Researcher: The target is a bacterial SpoVG family protein: MSELVVSEIQIIPVKPKDGLVAFASCIINNQLYLGSIAIYTSPSSPLGYRLAYPSRTLNNGTRISIAHPINKEAGFAIQKQIVEQYLKLMEESKW
The starting nanobody, numbered sequentially along its chain, is: QVQLVESGGGLVQPGRSLRLSCAASGYDIEFGNSAWYRQAPGKQRELVASIDSDDGTNYADSVKGRFTISRDNGKNTVYLQMNSLKPEDTAVYYCNVINGLYWGQGTQVTVSS

Computed backbone of the complex, before any changes:
């Protein structure tokens, strides 16, 4: 029952649109790259932000998921660390 | 150990309704996509409805307006509300999650006068 280890977090802020503020990526358990995670503003979510995990829209309009946590513990670990890093980046960007 | 258990199938007359449930364990459905498929005897399994993690839905043309997929993340359960049932809807209905990685064993729906 080891906690999921999130490291090497990269945050790429974007011009805000429809709640989207950044993309993120990270390394999971020092073994798996997880990229293209969208960060959205979400007033009801912890710290005011939520993640949307990568998916692909097929030609017929159907969305298929690419990579995401499978339980709440993993989901919380990823969300907490990425959103905290995003907030840290935004604070460090001030003059 | 991801398990999916379908329930709610049965024998009904045309024009009636059924609600199928798919209870998941070992996987939290909030994170990925879920779907209902069906397979009639001698036919290929076909997509009926799907729902993604943003609650975006997609339906087969043959069921649009009659069937509604939904989910309750708190109960970790995916639903299919089937209204105005027709004999052509007779099939074994299967749920799956994560793009078909895990499947239930199916529940029979039979629509007959």
């Amino acid at each position: 029952m080891s906690e999921l280890v999130v490291s090497e977090i990269q945050i790429i802020p974007v011009k805000p649109k429809d709640g989207l503020v950044a993309f993120a990526s990270c390394i999971i358990n020092n073994q798996l790259y997880l990229g293209s995670i969208a960060i959205y503003t979400s007033p009801s979510s912890p710290l005011g932000y939520r993640l949307a995990y990568p998916s692909r829209t097929l030609n017929n309009g159907t969305r298929i998921s690419i990579a995401h946590p499978i339980n709440k513990e993993a989901g919380f670990a990823i969300q907490k660390q990425i959103v905290e890093q995003y907030l840290k980046l935004m604070e460090e960007s001030k003059w | 150990q991801v398990q999916l258990v379908e329930s709610g199938g049965g024998l009904v007359q045309p024009g009636r309704s059924l609600r199928l449930s798919c209870a998941a364990s070992g996987y939290d459905i909030e994170f990925g996509n879920s779907a209902w498929y069906r397979q009639a005897p001698g036919k290929q399994r076909e997509l009926v409805a799907s729902i993604d993690s943003d609650d975006g839905t997609n339906y087969a043309d043959s069921v649009k307006g009659r069937f509604t997929i939904s989910r309750d993340n708190g109960k970790n359960t995916v639903y299919l509300q089937m209204n105005s049932l027709k004999p052509e809807d007779t099939a074994v209905y299967y749920c799956n999650v994560i793009n078909g990685l895990y499947w239930g064993q199916g529940t029979q729906v039979t629509v007959s006068s």
Where do they meet?

Modeller: The target site covers a strand from Gly61 to Ser65, loop residues Tyr53, Asn60 and His68 to Asn71, and helical Lys72, Gly75 and Phe76. All structures and outcomes here come from computed predictions, with nothing measured. Each mutant is compared with the incumbent, the best design so far.

Researcher: What about changing the binder's phenylalanine 31 to leucine in CDR1 and aspartate 54 to glutamate in CDR2?

Modeller: That mutant is expected to be a much weaker binder. Phe31 nestles among the target's Tyr53, His68, Pro69, Asn71, Lys72 and Gly75, while Asp54 forms a salt bridge with its Arg63. The mutant cannot be placed reliably. Leucine may fill that broad patch poorly, but neither edit is isolated.

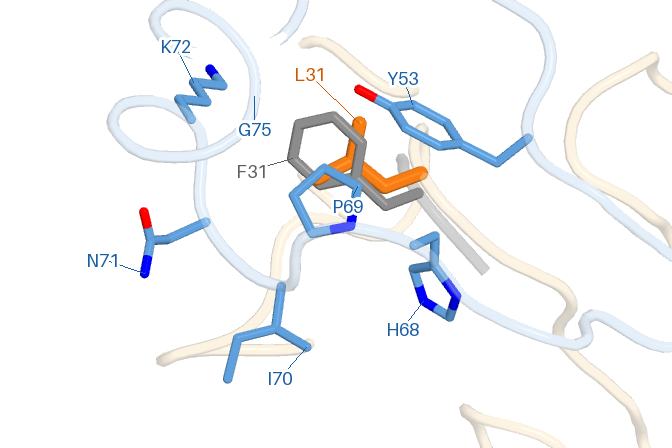
Phenylalanine 31 to leucine near target Tyr53, His68 and Pro69, with the old side chain gray, the new orange and target residues blue. Only one of the repeated predictions is pictured each time, with dashes for its possible hydrogen bonds; the text follows the consensus of the predictions, so the two can differ.

Researcher: And tyrosine 27 to lysine, in CDR1?

Modeller: It is expected to hurt. Tyr27 rests against the target's His68 and Ile70, and with lysine no dependable pose emerges. A flexible, charged chain probably covers them less well than a ring.

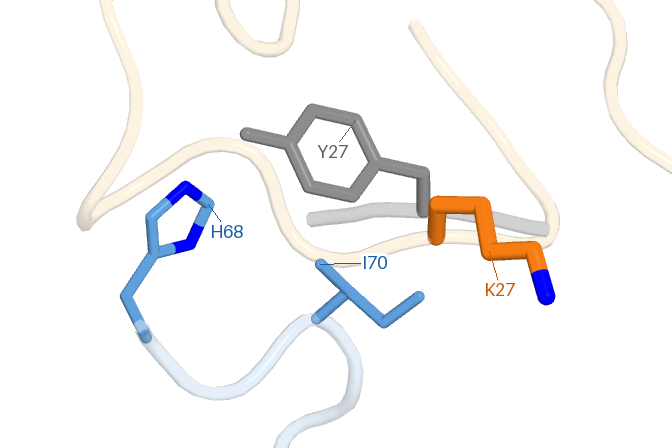
Tyrosine 27 to lysine, beside target His68 and Ile70.

Researcher: Glycine 32 to proline, in the same loop?

Modeller: Binding is far less likely, by the model. Gly32 only grazes the target's Ser65 and His68, yet the proline mutant finds no convincing placement. The loop may need a backbone shape or close fit that glycine allows.

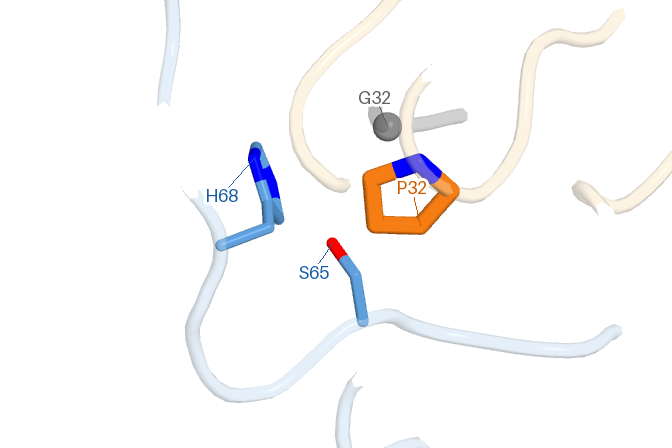
Glycine 32 to proline, near target Ser65 and His68.

Researcher: What does aspartate 54 to glutamine do?

Modeller: Predicted binding is about unchanged, so the incumbent stays. The salt bridge gives way to glancing contact with the target's Arg50, Ala52 and Arg63, suggesting this charge pair is dispensable.

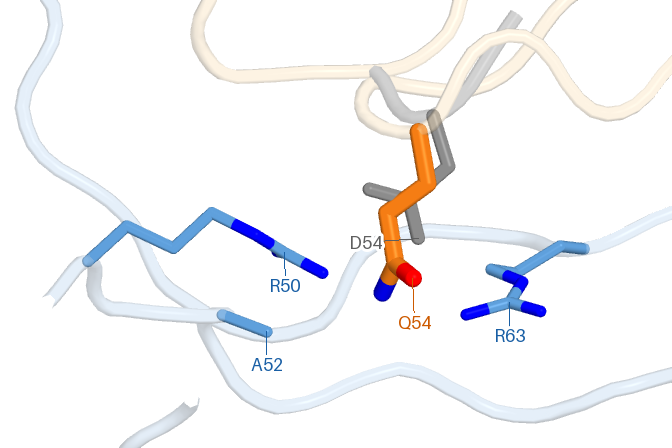
Aspartate 54 to glutamine, with target Arg50, Ala52 and Arg63.

Researcher: Take aspartate 28 to histidine with asparagine 33 to threonine, both in CDR1.

Modeller: A weaker binder is expected. Asp28 makes a backbone hydrogen bond with the target's Ile70, touches Asn71, and holds Lys72 by both salt bridge and hydrogen bond. Asn33 merely skims the target strand. The mutant's position is uncertain; losing the acid could matter, though threonine may share the blame.

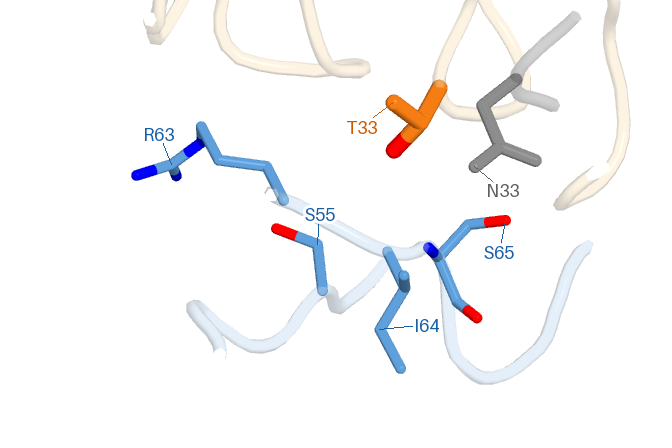
Asparagine 33 to threonine, beside target Arg63, Ile64 and Ser65.

Researcher: Aspartate 52 to serine in CDR2, with isoleucine 98 to glycine in CDR3?

Modeller: Together they are expected to make little difference, and neither is kept. Ser52 still touches the target's Arg63, without aspartate's salt bridge, and Gly98 gives up isoleucine's contact with His68. The binder's Asp28 and Phe31 lose some hold around Lys72, while its Tyr27 gains a hydrogen bond to His68, perhaps compensating.

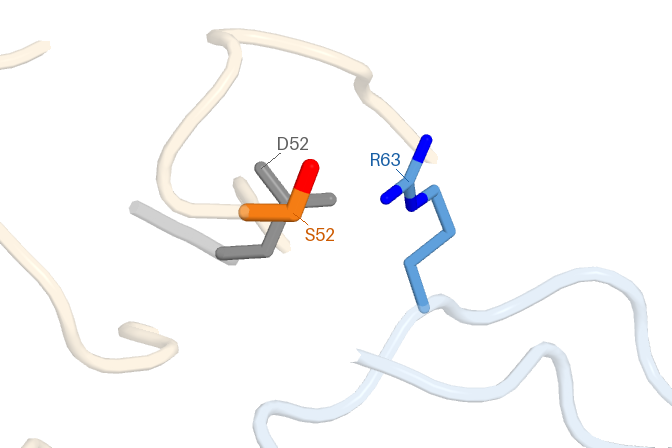
Aspartate 52 to serine, next to target Arg63.

Researcher: How about tyrosine 27 to lysine plus phenylalanine 31 to methionine?

Modeller: This is expected to hurt badly. Both rings flanking the target's His68 go, and no reliable pose remains. Lysine alone does less predicted harm, so methionine probably adds to it.

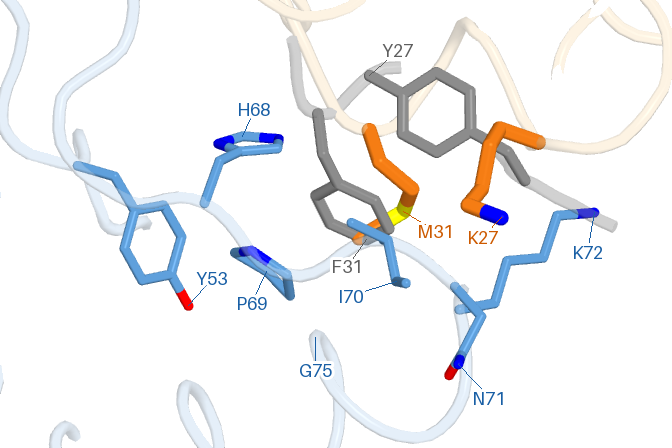
Phenylalanine 31 to methionine and tyrosine 27 to lysine, around target His68 to Lys72.

Researcher: And phenylalanine 31 to methionine with asparagine 99 to arginine, in CDR3?

Modeller: By the model, that mutant is much less likely to bind. Asn99 lies against the target's Ile64 and hydrogen bonds to Ser65, including its backbone. Arginine may be too long for this, but with the ring at 31 also gone and no trustworthy pose, the cause is unresolved.

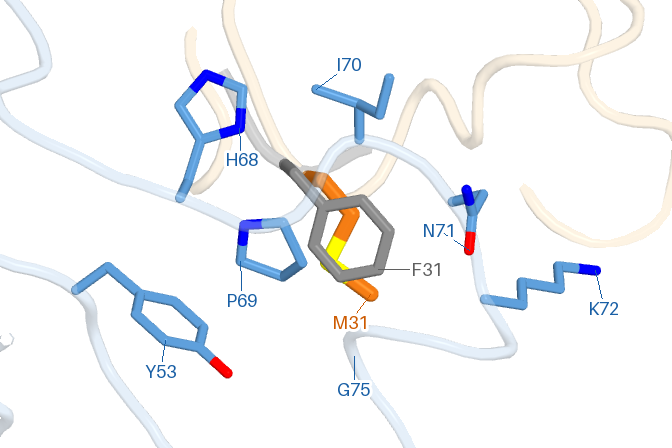
Phenylalanine 31 to methionine, among target Tyr53, His68, Pro69 and Gly75.

Researcher: Aspartate 28 to glycine and phenylalanine 31 to valine?

Modeller: The expectation is a far weaker binder. The edits remove the acid facing the target's Lys72 and the ring beside Pro69, and the model cannot settle on a complex. Small replacements plausibly leave too little to grip with.

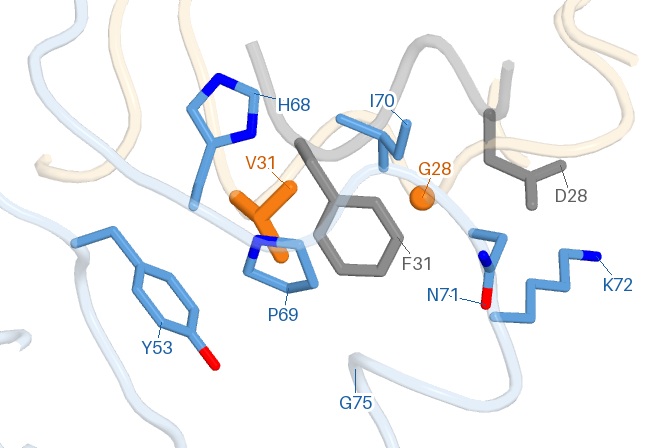
Phenylalanine 31 to valine and aspartate 28 to glycine, near target Pro69, Ile70 and Lys72.

Researcher: What of phenylalanine 31 to tyrosine with isoleucine 98 to leucine?

Modeller: The pair is expected to help, and this mutant becomes the incumbent. Tyr31 meets the same target residues as phenylalanine, consistent with that patch suiting an aromatic ring. Leu98 only brushes the target's His68, and the binder's Asn99 loses its Ile64 contact and part of its bonding to Ser65. These contacts don't explain the gain, and neither edit can claim it alone.

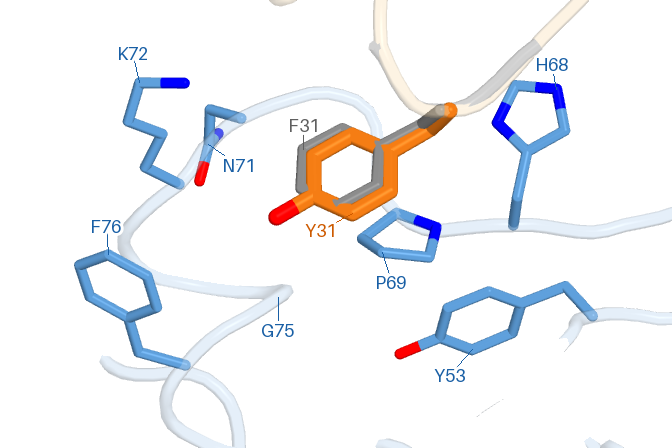
Phenylalanine 31 to tyrosine, with target Tyr53, His68, Pro69, Gly75 and Phe76.

Researcher: From there, aspartate 52 to asparagine and aspartate 54 to tyrosine?

Modeller: Binding becomes less likely, by the model. Asn52 has a fainter contact with the target's Arg63 than aspartate has. Tyr54 trades the salt bridge for contact with Ala52 and Arg63 and a hydrogen bond to the backbone of target Tyr53. The binder's Tyr27 slips off His68 and its Asn33 loses a bond to Ser65, so the new arrangement may disturb CDR1.

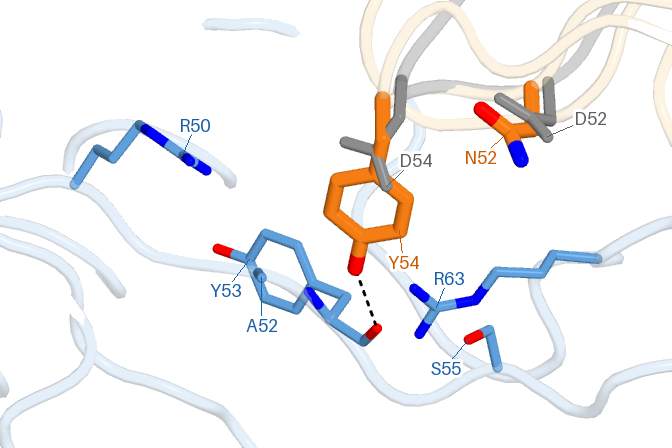
Aspartate 54 to tyrosine and aspartate 52 to asparagine, near target Ala52, Tyr53 and Arg63.

Researcher: Aspartate 28 to serine with tyrosine 31 to asparagine?

Modeller: They are expected to hurt. Ser28 keeps the backbone bond to the target's Ile70 but lets go of Lys72. Asn31 still reaches Tyr53, His68 and Pro69, but no longer Asn71, Lys72 or Gly75. New contacts elsewhere apparently cannot make up for releasing the helix.

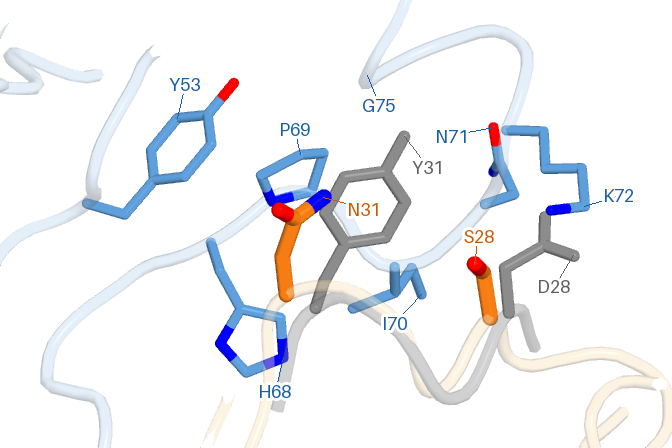
Tyrosine 31 to asparagine and aspartate 28 to serine, around target His68 to Gly75.

Researcher: Glycine 32 to leucine and asparagine 99 to serine?

Modeller: That gives a much weaker binder, as predicted by the model, with no credible pose. Leucine may crowd the space glycine leaves by the target's Ser65 and His68, and serine may be too short for asparagine's bond to the Ser65 backbone.

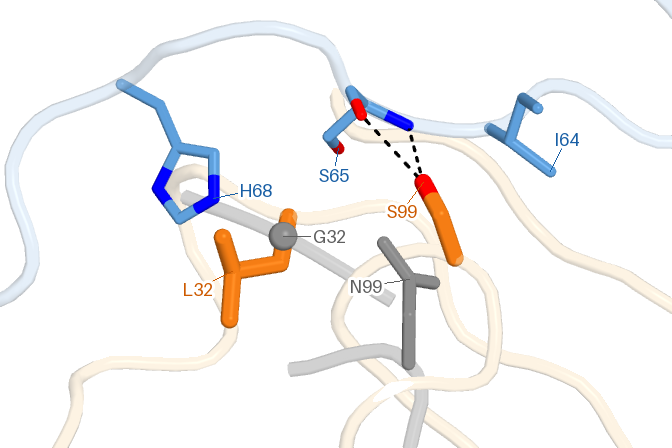
Asparagine 99 to serine and glycine 32 to leucine, beside target Ile64, Ser65 and His68.

Researcher: Glycine 32 to alanine with aspartate 52 to valine?

Modeller: A large loss of binding is expected, and the placement is unreliable. Even a methyl group at 32 may be too much near the target's Ser65, although valine also replaces a residue touching Arg63 and could contribute.

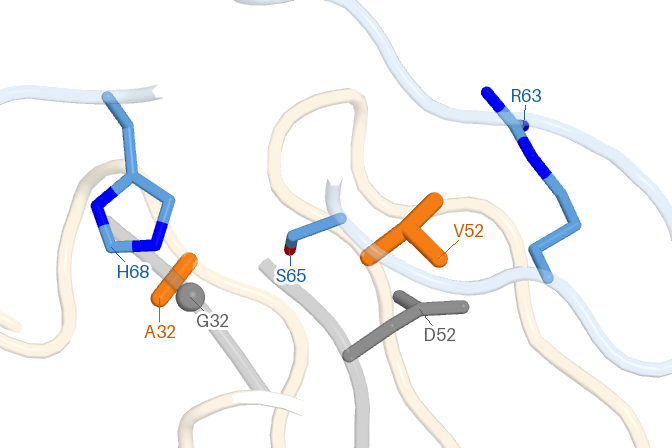
Glycine 32 to alanine and aspartate 52 to valine, with target Arg63, Ser65 and His68.

Researcher: And aspartate 52 to tyrosine?

Modeller: This mutant is expected to be a stronger binder and takes over as incumbent. Tyrosine lies against the target's Arg63, as aspartate does, but a broad ring may cover arginine's long side chain better. The binder's Asn99 regains a hydrogen bond to Ser65, while its Asn33 and Asn58 lose bonds to Ser65 and Thr62 respectively.

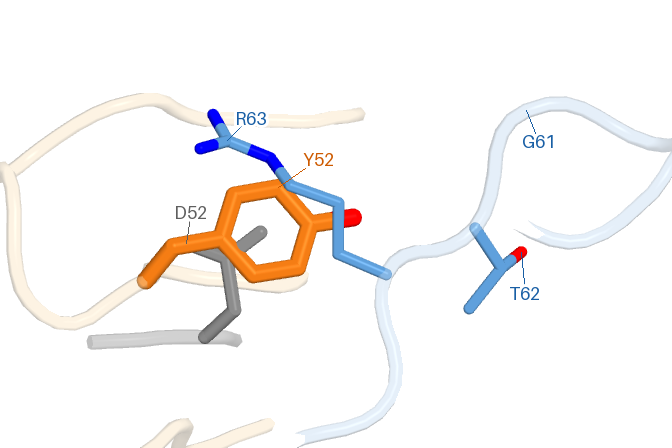
Aspartate 52 to tyrosine, along target Gly61, Thr62 and Arg63.

Researcher: Glutamate 30 to threonine in CDR1, with asparagine 58 to tyrosine in CDR2?

Modeller: By the model, binding is more likely, and both edits carry forward. Thr30 replaces a salt bridge to the target's Lys72 with a hydrogen bond. Tyr58 sits against Thr62, which asparagine hardly reaches. Better coverage of the strand may contribute, but the edits are not separated.

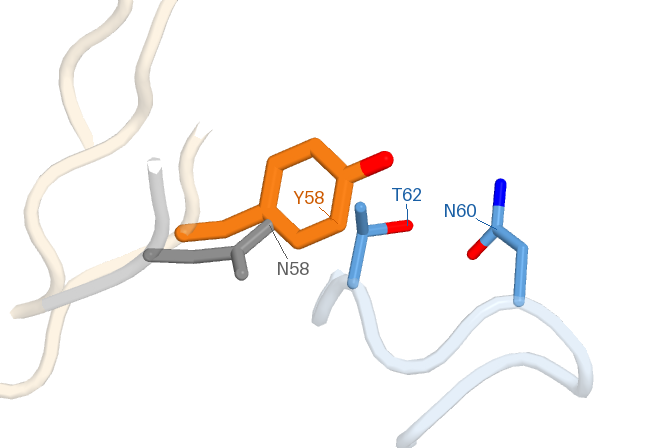
Asparagine 58 to tyrosine, near target Asn60 and Thr62.

Researcher: What about tyrosine 52 to histidine?

Modeller: It is expected to hurt, so tyrosine stays. In the incumbent, Tyr52 spans the target's Thr62 and Arg63 and hydrogen bonds to the Arg63 backbone. Histidine still touches and bonds to Arg63 but loses Thr62 and that backbone bond, suggesting the smaller ring falls short.

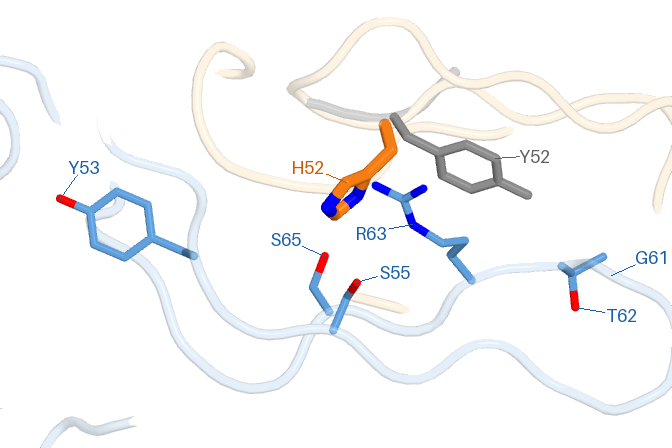
Tyrosine 52 to histidine, beside target Thr62, Arg63 and Ser65.

Researcher: Which design comes out best?

Modeller: The one carrying Thr30, Tyr31, Tyr52, Tyr58 and Leu98. It is expected to be a much stronger binder than the start, though its predicted interface is only moderately confident.
Its sequence is: QVQLVESGGGLVQPGRSLRLSCAASGYDITYGNSAWYRQAPGKQRELVASIYSDDGTYYADSVKGRFTISRDNGKNTVYLQMNSLKPEDTAVYYCNVLNGLYWGQGTQVTVSS

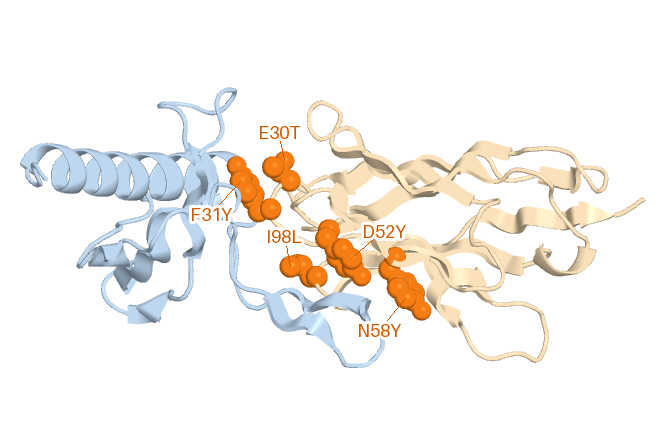
The final complex, with the target pale blue, the binder pale orange and side chains that differ from the start as orange spheres.

Researcher: So what does this target want from a binder?

Modeller: Around the target's His68 to Gly75, the predictions favor aromatic rings at binder positions 27 and 31, with Asp28 pairing with Lys72 and Thr30 hydrogen bonding to it. Along the target strand, they favor tyrosines at 52 and 58 over Thr62 and Arg63, and Asn99 bonding to Ser65. The salt bridge from binder Asp54 appears optional, and glycine is the safest choice at 32.

They disfavor lysine at 27 and, against tyrosine, histidine at 52. Mutants that lose the ring at 31, Asp28 or Asn99 also fare worse, though always with a second edit present.